# Mutating a minibinder against a CheW-like protein

The target is a CheW-like domain-containing protein from Thiotrichaceae. The site is a largely hydrophobic surface made of strands, their neighbouring loops and a stretch near the C-terminus.

Target sequence: MEQTAFCYKTGDYHIVLEEGMRSELMMLDKIYPVPFAPDWCAGLAAVRGELFPVLDMHRVLFDQNRPEQPYLLCLRHESFEPIIIGCDSLPGQTDIHHTGTSEHIPGLPGWIRHAWSTDDKVYLGADHARLFRTLLVNQKR

Starting binder, 79 residues: NSKIDIREALEEQGERLLKILESLGFEVDSNGIARVDDITFSASVEDDQLYLKVKADDGYEEEVILVDKAYIESVYRNR

This is the structural model for those sequences.
């Protein structure tokens, strides 16, 4: 098996999914806003009769309004309850055995494990479980 | 007597809704009412649909259908 990982675009960064993460791509349908929820929560989505929270990664990373995001990515991992995020473009893949140049980017949050660049793209190796435990109370029981 | 599968599925999603709200920082009491400041949220299964009901102290009220019968029937047809 080639050592590649799935990634999704948020602004100028390509966020790389960690090992053990399962993802499902879907087209945007409807997000139900939750009044008075934290601003990083875009709302709720129903997928095949199951409810999921939708998180706004532009708010999380940049504290900025998100662009139109036609694609949703449902993230599943044994370490957290399933969560949906929006994608700026179609998700892609990248080689995790680092043919690119290591980057030190000041100010990145602690759930970003490392950064590198290749082919004019900046990739961020992420620990989404750590992020979600920080944002969501009583995650995964 | 065998019609409870759809209602049970909707009630399960109601419980999931409350867990999601709790994870967002809302306090959920033993009666299944979630709160933040002066706003209350509850899940209600009515007419084979799951509703989110929102009320505020200033008289604001809102009801939103989150899961409808068509979704549940589709899931149950294939089990």
């Amino acid at each position: 098996m080639e050592q590649t990982a799935f990634c999704y675009k948020t602004g100028d960064y390509h966020i790389v999914l960690e090992e053990g993460m399962r993802s499902e791509l879907m087209m945007l349908d409807k997000i139900y806003p939750v009044p008075f929820a934290p601003d990083w929560c875009a709302g709720l989505a129903a997928v095949r009769g199951e409810l999921f929270p939708v998180l706004d990664m532009h708010r999380v990373l940049f504290d900025q309004n998100r662009p139109e995001q036609p694609y949703l990515l449902c993230l599943r991992h044994e370490s957290f309850e399933p969560i949906i995020i929006g994608c700026d473009s179609l998700p892609g893949q990248t080689d995790i055995h680092h043919t690119g140049t290591s980057e030190h980017i000041p100010g990145l949050p602690g759930w970003i494990r490392h950064a590198w660049s290749t082919d004019d793209k900046v990739y961020l190796g992420a620990d989404h479980a750590r992020l979600f435990r920080t944002l969501l109370v009583n995650q995964k029981r | 007597n065998s019609k409870i599968d759809i209602r049970e599925a909707l009630e399960e999603q109601g419980e999931r809704l409350l867990k999601i709200l709790e994870s967002l920082g809302f306090e959920v009491d033993s009666n299944g009412i979630a709160r933040v400041d002066d706003i209350t949220f509850s899940a209600s299964v009515e007419d084979d649909q799951l509703y989110l009901k929102v009320k505020a102290d200033d008289g604001y009220e809102e009801e939103v259908i989150l899961v409808d019968k068509a979704y549940i029937e589709s899931v149950y047809r294939n089990r």

All the structures and outcomes here are computed predictions, and none has been measured.

From the binder's first helix, Q13 and R16 hydrogen-bond to the backbone of target L51, and I20 sits on target L44, L51, F52 and P53. Further along, binder S23 meets target L136 and V137, and binder L24 meets target W40 and C41. The binder's F26 and sheet cover the target loop from Y32 to A37, while Y71 in its second helix lies on target A46 and G49. Each mutant is made from, and compared with, the best design so far.

## 1. Q13→H + S23→F

Per the model, Q13→H + S23→F probably leaves recognition of the target intact. In the first helix, histidine stays against target G49 but loses glutamine's contact with E50 and its hydrogen bond to L51. Phenylalanine trades serine's contacts with target L136 and V137 for hydrophobic ones with W40, P53, I83 and F132. Gain and loss may cancel, and the starting design stays.

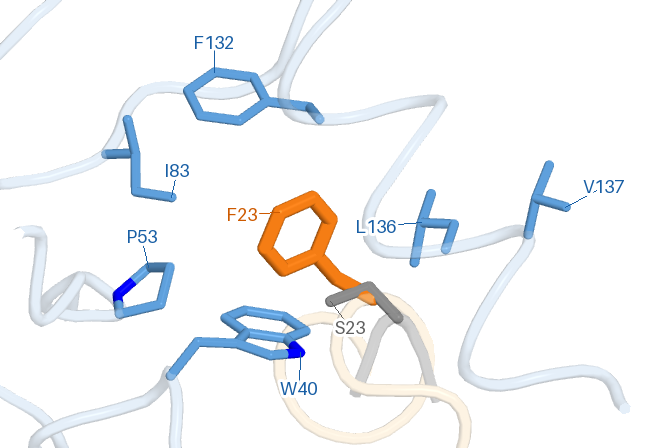
S23→F with target W40, P53, I83, F132, L136 and V137, showing the old side chain in gray, the new one in orange and the target's residues in blue. Dashes in these pictures mark polar contacts in a single prediction; the discussion ignores those that don't recur across predictions.

## 2. I39→K + F41→L

I39→K + F41→L is predicted to leave the binder holding the target more tightly. Both positions lie in the third strand. Lysine rests on target F36 as isoleucine did, while leucine only grazes the loop where phenylalanine lay against target P35. Binder V54 and Y60 now reach F36, so a smaller residue at 41 may let the loop settle against the sheet, though neither mutation is tested alone. Both are carried forward.

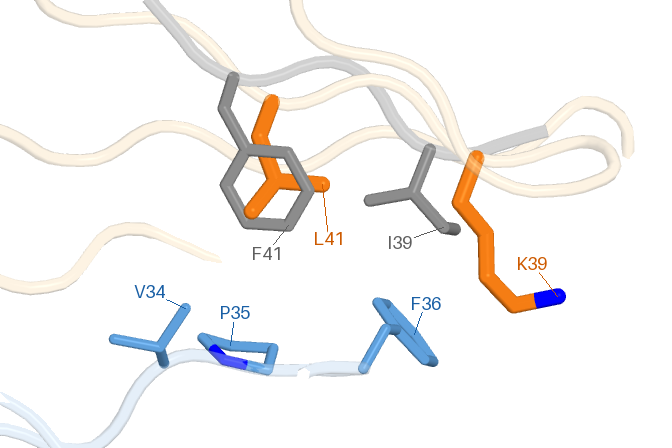
F41→L and I39→K beside target V34, P35 and F36.

## 3. V36→Y + I65→F

For V36→Y + I65→F, the computed verdict is neutral for binding. Tyrosine in the second strand makes real contact with target F36, which valine only brushed. Phenylalanine in the fifth strand remains, like isoleucine, at the fringe of target Y32. The extra aromatic surface seems to add little, and neither mutation is kept.

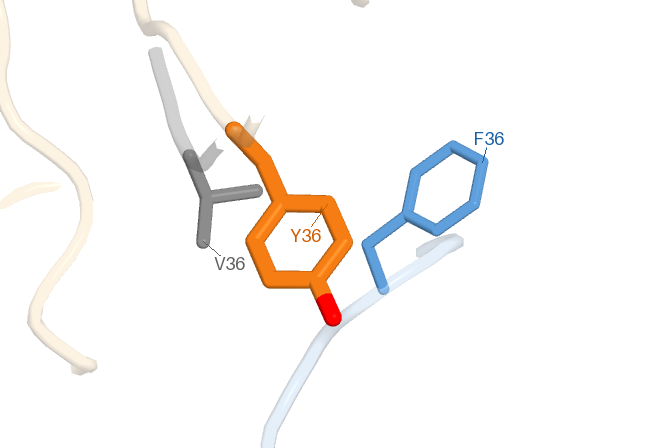
V36→Y beside target F36.

## 4. Q13→Y + K39→Y

Predicted affinity for Q13→Y + K39→Y is essentially unaltered. Binder Y13 hydrogen-bonds to the backbone of target G49 instead of L51, and binder Y39 keeps lysine's contact with target F36. Around F36, binder V36 and L41 take over from V54 and Y60, while binder R16 loses a salt bridge to target E50. It looks like an even exchange, and the mutant is set aside.

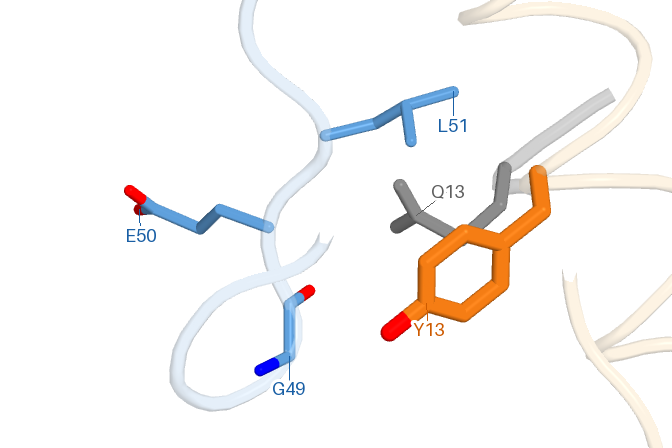
Q13→Y with target G49, E50 and L51.

## 5. R16→E + K39→H

In the model, R16→E + K39→H probably impairs recognition of the target. The first-helix arginine lay along target E50, L51 and F52, pairing with E50 and hydrogen-bonding to the L51 backbone. Glutamate, shorter and of the same charge as E50, finds no lasting partner, and binder I20 loses target L44 and F52. Histidine still meets target F36, so position 16 is the likelier cause. Neither is kept.

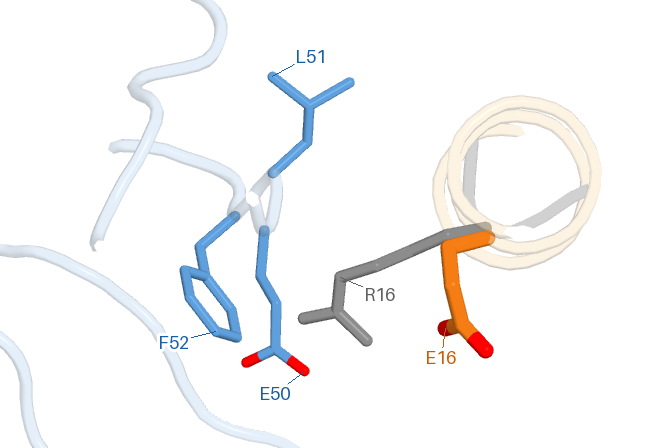
R16→E with target E50, L51 and F52.

## 6. R16→W + L50→Y

R16→W + L50→Y is expected to leave the binder holding the target far less tightly. Tryptophan keeps the hydrogen bond to target L51 and touches F52 and E81, but cannot form a salt bridge. In the fourth strand, tyrosine loses leucine's faint contact with target L51, and binder Q13 loses its hydrogen bond there too. Either bulky ring could be unsettling the first helix, and both are dropped.

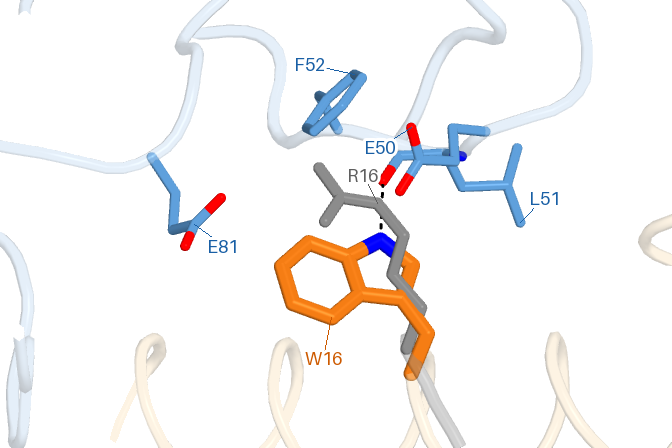
R16→W with target E50, L51, F52 and E81.

## 7. R16→S + V36→K

The change R16→S + V36→K is computed to destabilize binding. Serine makes none of arginine's contacts, and binder I20 again slips off target F52. Lysine gains a hydrogen bond to the backbone of target F36, apparently too little to compensate. Serine carries no charge, so repulsion is probably not the whole story at position 16. The best design so far is unchanged.

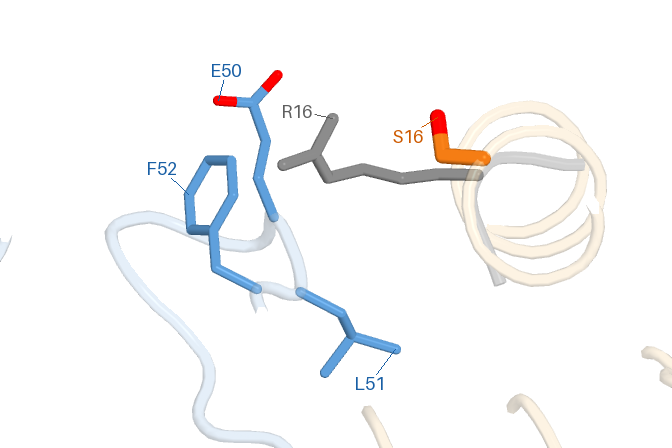
R16→S beside target E50, L51 and F52.

## 8. S23→M + F26→M

For S23→M + F26→M, modelled affinity is about the same. Binder M23 keeps the contact with target L136 and the hydrogen bond to V137, which joins the two backbones and needs no particular side chain. In the following loop, M26 only skims target V34 to A37, where phenylalanine sat firmly. A new salt bridge from binder K19 to target E81 may offset that. The pair is not kept.

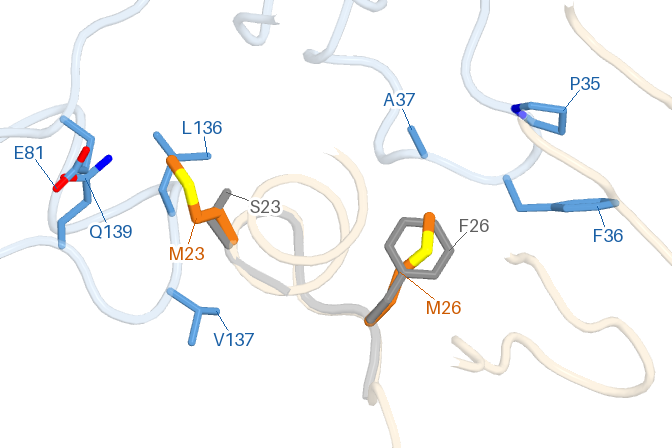
S23→M and F26→M with target P35, F36, A37, E81, L136 and V137.

## 9. R16→G + L50→W

Per the model, R16→G + L50→W probably impairs recognition severely. Neither new residue holds on to the target. Binder Q13 also loses target E50 and L51, and binder I20 loses F52. Glycine removes the side chain and tends to loosen a helix, while tryptophan may crowd the binder's own fold. Their shares cannot be separated, and both are dropped.

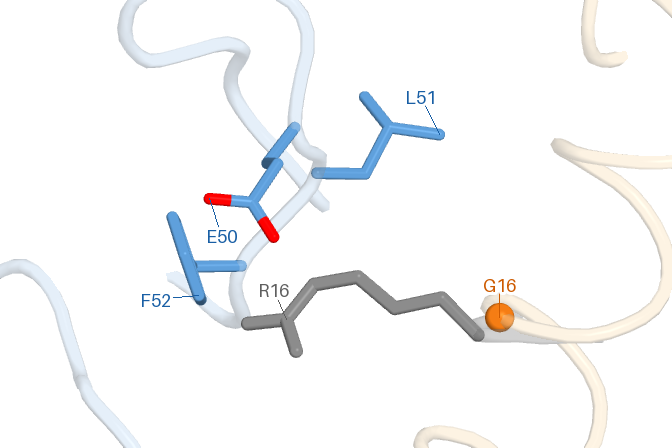
R16→G with target E50, L51 and F52.

## 10. I20→L + V75→A

I20→L + V75→A is predicted to loosen the binder's hold. Leucine retains target L51 and P53 but loses L44 and F52, and binder R16 parts from target E50. In the second helix, alanine still touches target R48 as valine did. This suggests that shape matters at position 20, since leucine is about as hydrophobic as isoleucine. Neither is kept.

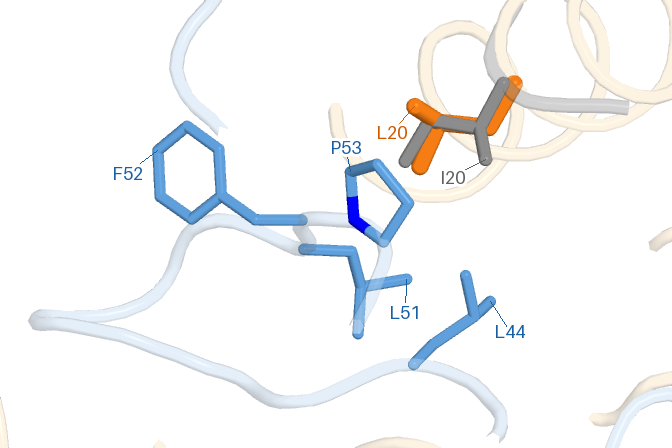
I20→L against target L44, L51, F52 and P53.

## 11. L50→Y + L52→F

For L50→Y + L52→F, the computed verdict is strongly destabilizing for binding. In the fourth strand, phenylalanine adds target P35 to leucine's contact with V34, but tyrosine finds no stable partner on the target. Binder Q13 and R16 both lose target E50. Each mutant with an aromatic at 50 has fared far worse, here even with R16 retained, which hints at a lack of room. The pair is dropped.

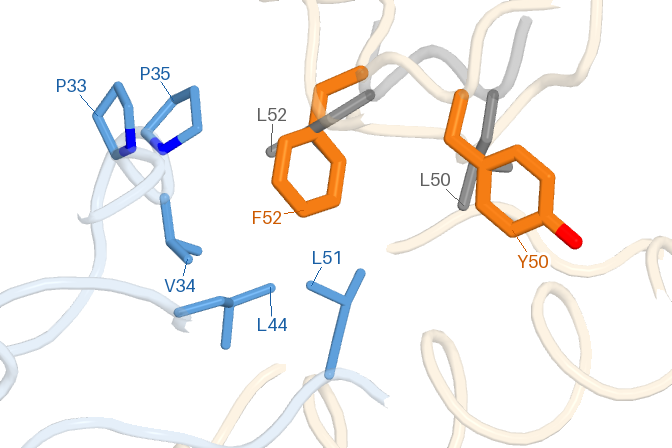
L52→F and L50→Y with target P33, V34, P35, L44 and L51.

## 12. L24→N + F26→I

Predicted affinity for L24→N + F26→I is badly compromised. Binder L24 sat on target W40 and C41, and binder F26 on target V34, F36 and A37. The mutant cannot be placed reliably, so its contacts are unknown. Since methionine was tolerated at 26, a polar asparagine on this hydrophobic patch is the stronger suspect, though branched isoleucine may contribute. Neither is kept.

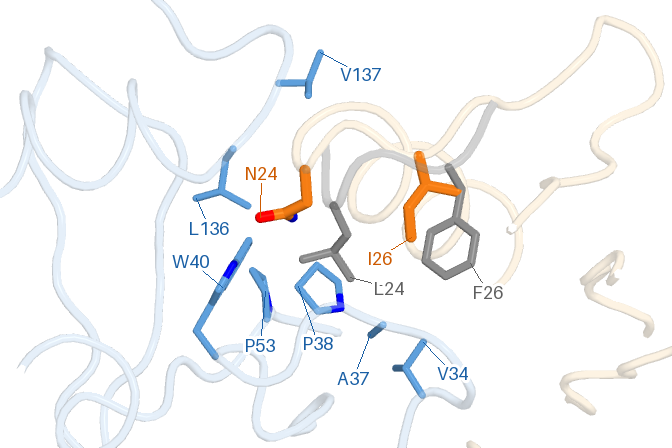
L24→N and F26→I, with the mutant laid onto the earlier design's pose, near target V34, A37, P38, W40 and P53.

## 13. D47→G + I65→P

According to the model, D47→G + I65→P probably enhances recognition of the target greatly. The contacts do not explain why. Binder loop position 47 has no lasting target contact before or after, position 65 still only brushes target Y32, and binder V67 shifts from target L51 to Y32. Glycine might ease a turn and proline might fix the fifth strand in a useful shape. Both are carried forward in the new best design so far.

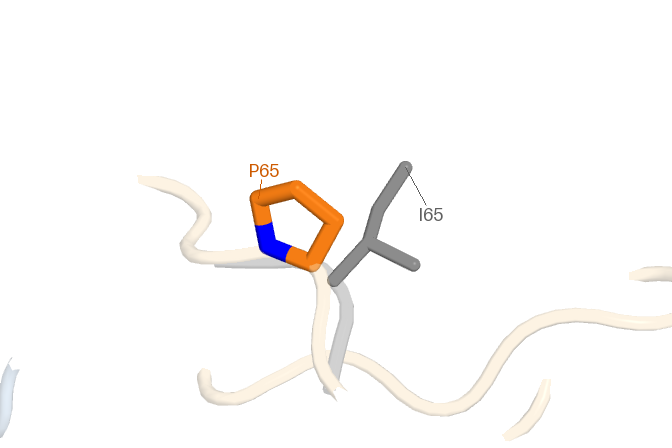
I65→P, with no target residue close enough to be drawn.

## 14. L41→K + L66→Y

L41→K + L66→Y is expected to leave the binder holding the target much less tightly. Yet both residues gain contacts: lysine lies on target V34 and P35, the fifth-strand tyrosine extends from target Y32 to L44 and L51, and they hydrogen-bond to the backbones of P35 and P33 respectively. Elsewhere, binder Q13 loses target E50 and binder F26 loses A37. Burying polar groups on a hydrophobic surface may cost more than the new bonds return. Both are dropped.

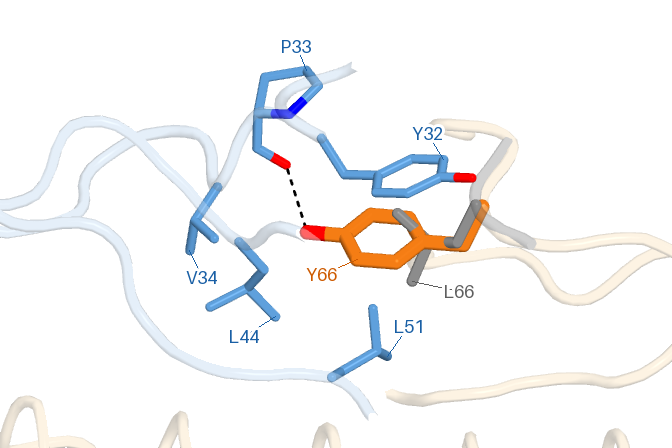
L66→Y with target Y32, P33, V34, L44 and L51.

## 15. Q13→L + L41→H

The change Q13→L + L41→H is computed to be neutral for binding. Leucine rests on target E50 and L51 without glutamine's hydrogen bonds to the G49 and L51 backbones. Histidine bonds to the backbone of target P35 and touches F36, while binder R16 loses its packing against target L51 and F52. Gains at the sheet may balance losses at the helix, and the mutant is set aside.

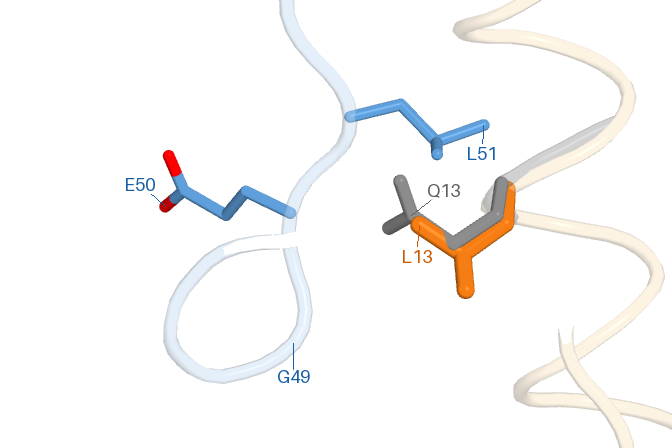
Q13→L with target G49, E50 and L51.

## 16. L52→K + Y71→I

For L52→K + Y71→I, modelled affinity falls sharply. Lysine touches target P35 in place of leucine's V34, bringing a charge to a nonpolar spot. Isoleucine meets target Y32 but gives up tyrosine's seat on A46 and G49, along with its hydrogen bond to the G49 backbone. Binder V64 also loses target P33 and P35. Either mutation could be responsible, and neither is kept.

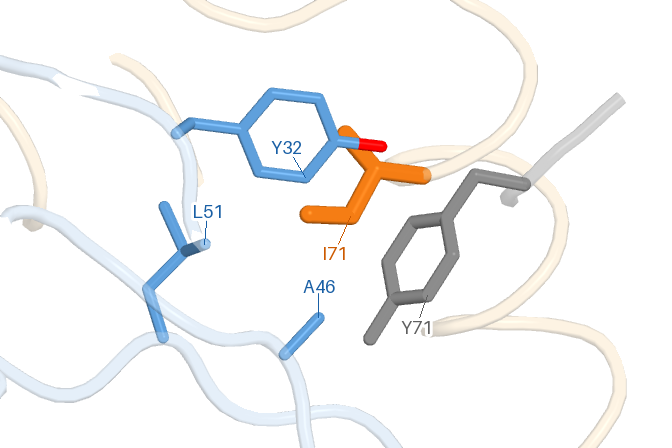
Y71→I, with the old binder laid onto the new pose, near target Y32, A46 and L51.

## 17. L41→T + L52→I

Per the model, L41→T + L52→I probably leaves recognition intact. Threonine loses what little contact leucine had with target V34 and P35, while isoleucine keeps V34 and adds P35, which binder E62 now reaches too. Direct contact from position 41 appears dispensable, and position 52 seems to accept another aliphatic residue. The best design so far stays.

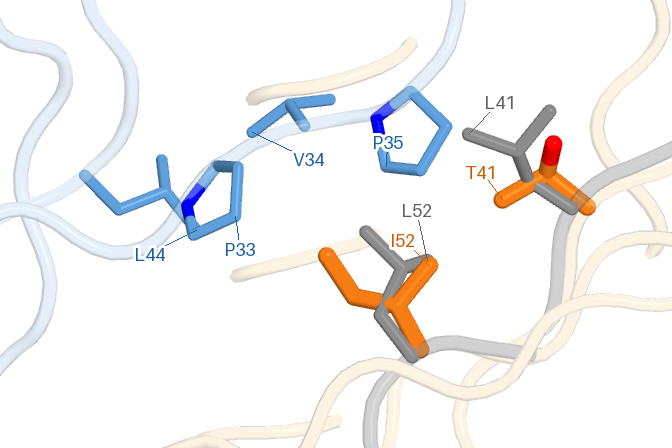
L52→I and L41→T with target P33, V34, P35 and L44.

## 18. L41→H + P65→V

L41→H + P65→V is predicted to weaken the binder's hold. Histidine meets target P35 and F36 just as in mutant 15, which was neutral, so suspicion falls on position 65. Valine, like proline, hardly reaches target Y32, but binder V67 loses the Y32 contact it gained in mutant 13. That fits an indirect, backbone-shaping role for proline without proving it. Neither is kept.

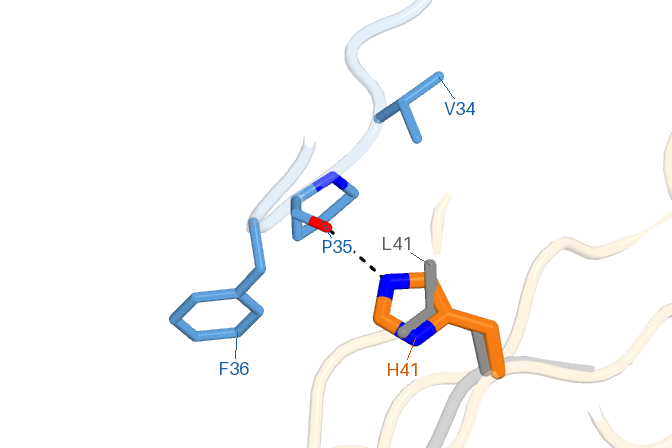
L41→H beside target V34, P35 and F36.

## 19. Q13→N + I20→M

Predicted affinity for Q13→N + I20→M is reduced. Asparagine preserves the hydrogen bonds to the backbone of target G49 and L51. Methionine keeps target L44 and P53 but loses L51 and F52. As with leucine at position 20, partial coverage of this patch is the likelier explanation, and the mutant is dropped.

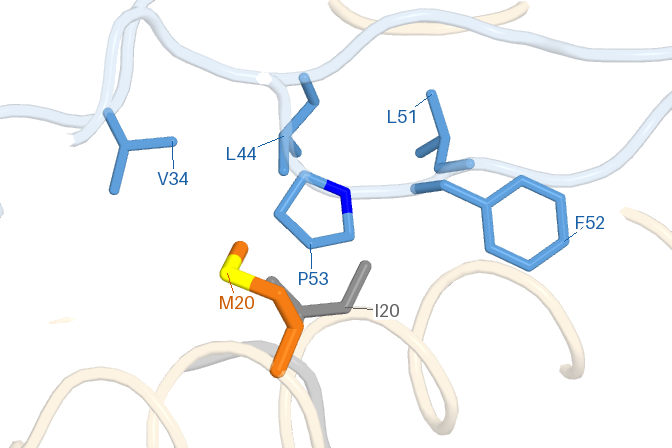
I20→M with target V34, L44, L51, F52 and P53.

## The final design and what the target wants

The overall best is mutant 13, which carries I39→K + F41→L + D47→G + I65→P. It is predicted to bind far better than the starting design, and its interface is modelled with confidence.

Final sequence: NSKIDIREALEEQGERLLKILESLGFEVDSNGIARVDDKTLSASVEGDQLYLKVKADDGYEEEVPLVDKAYIESVYRNR

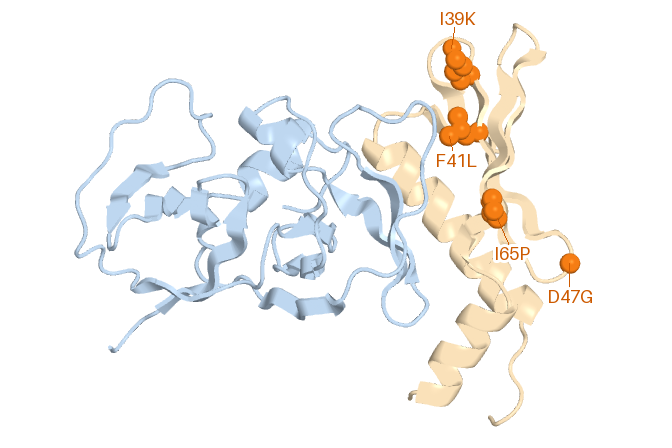
The whole final complex, with the target pale blue, the binder pale orange and the side chains that differ from the start as orange spheres.

Because the mutations came in pairs, preferences at single positions are inferences. In the binder's first helix, the predictions favor arginine at 16, lying along target L51 and F52 and bonding to the backbone. Its salt bridge comes and goes and is absent from the final design, so reach and hydrogen bonding may matter as much as charge. They also favor isoleucine at binder position 20, spanning target L44, L51, F52 and P53, and leucine at 24, against target W40 and C41.

Across the rest of the binder, they favor a hydrophobic residue at 26, an aliphatic one at 52 against target V34, leucine at 66 against target Y32, and tyrosine at 71 over target A46 and G49. Lysine at 39 with leucine at 41 is worth keeping, as is glycine at 47 with proline at 65, although that pair scarcely meets the target. Binder positions 13 and 23 are comparatively forgiving.

The predictions disfavor aromatics at binder position 50, replacements for R16 or I20, and the pairs that put asparagine at 24 or lysine at 41 or 52. On this surface they favor a close hydrophobic fit edged by hydrogen bonds to the target backbone, and extra contacts alone are no guarantee of a better design.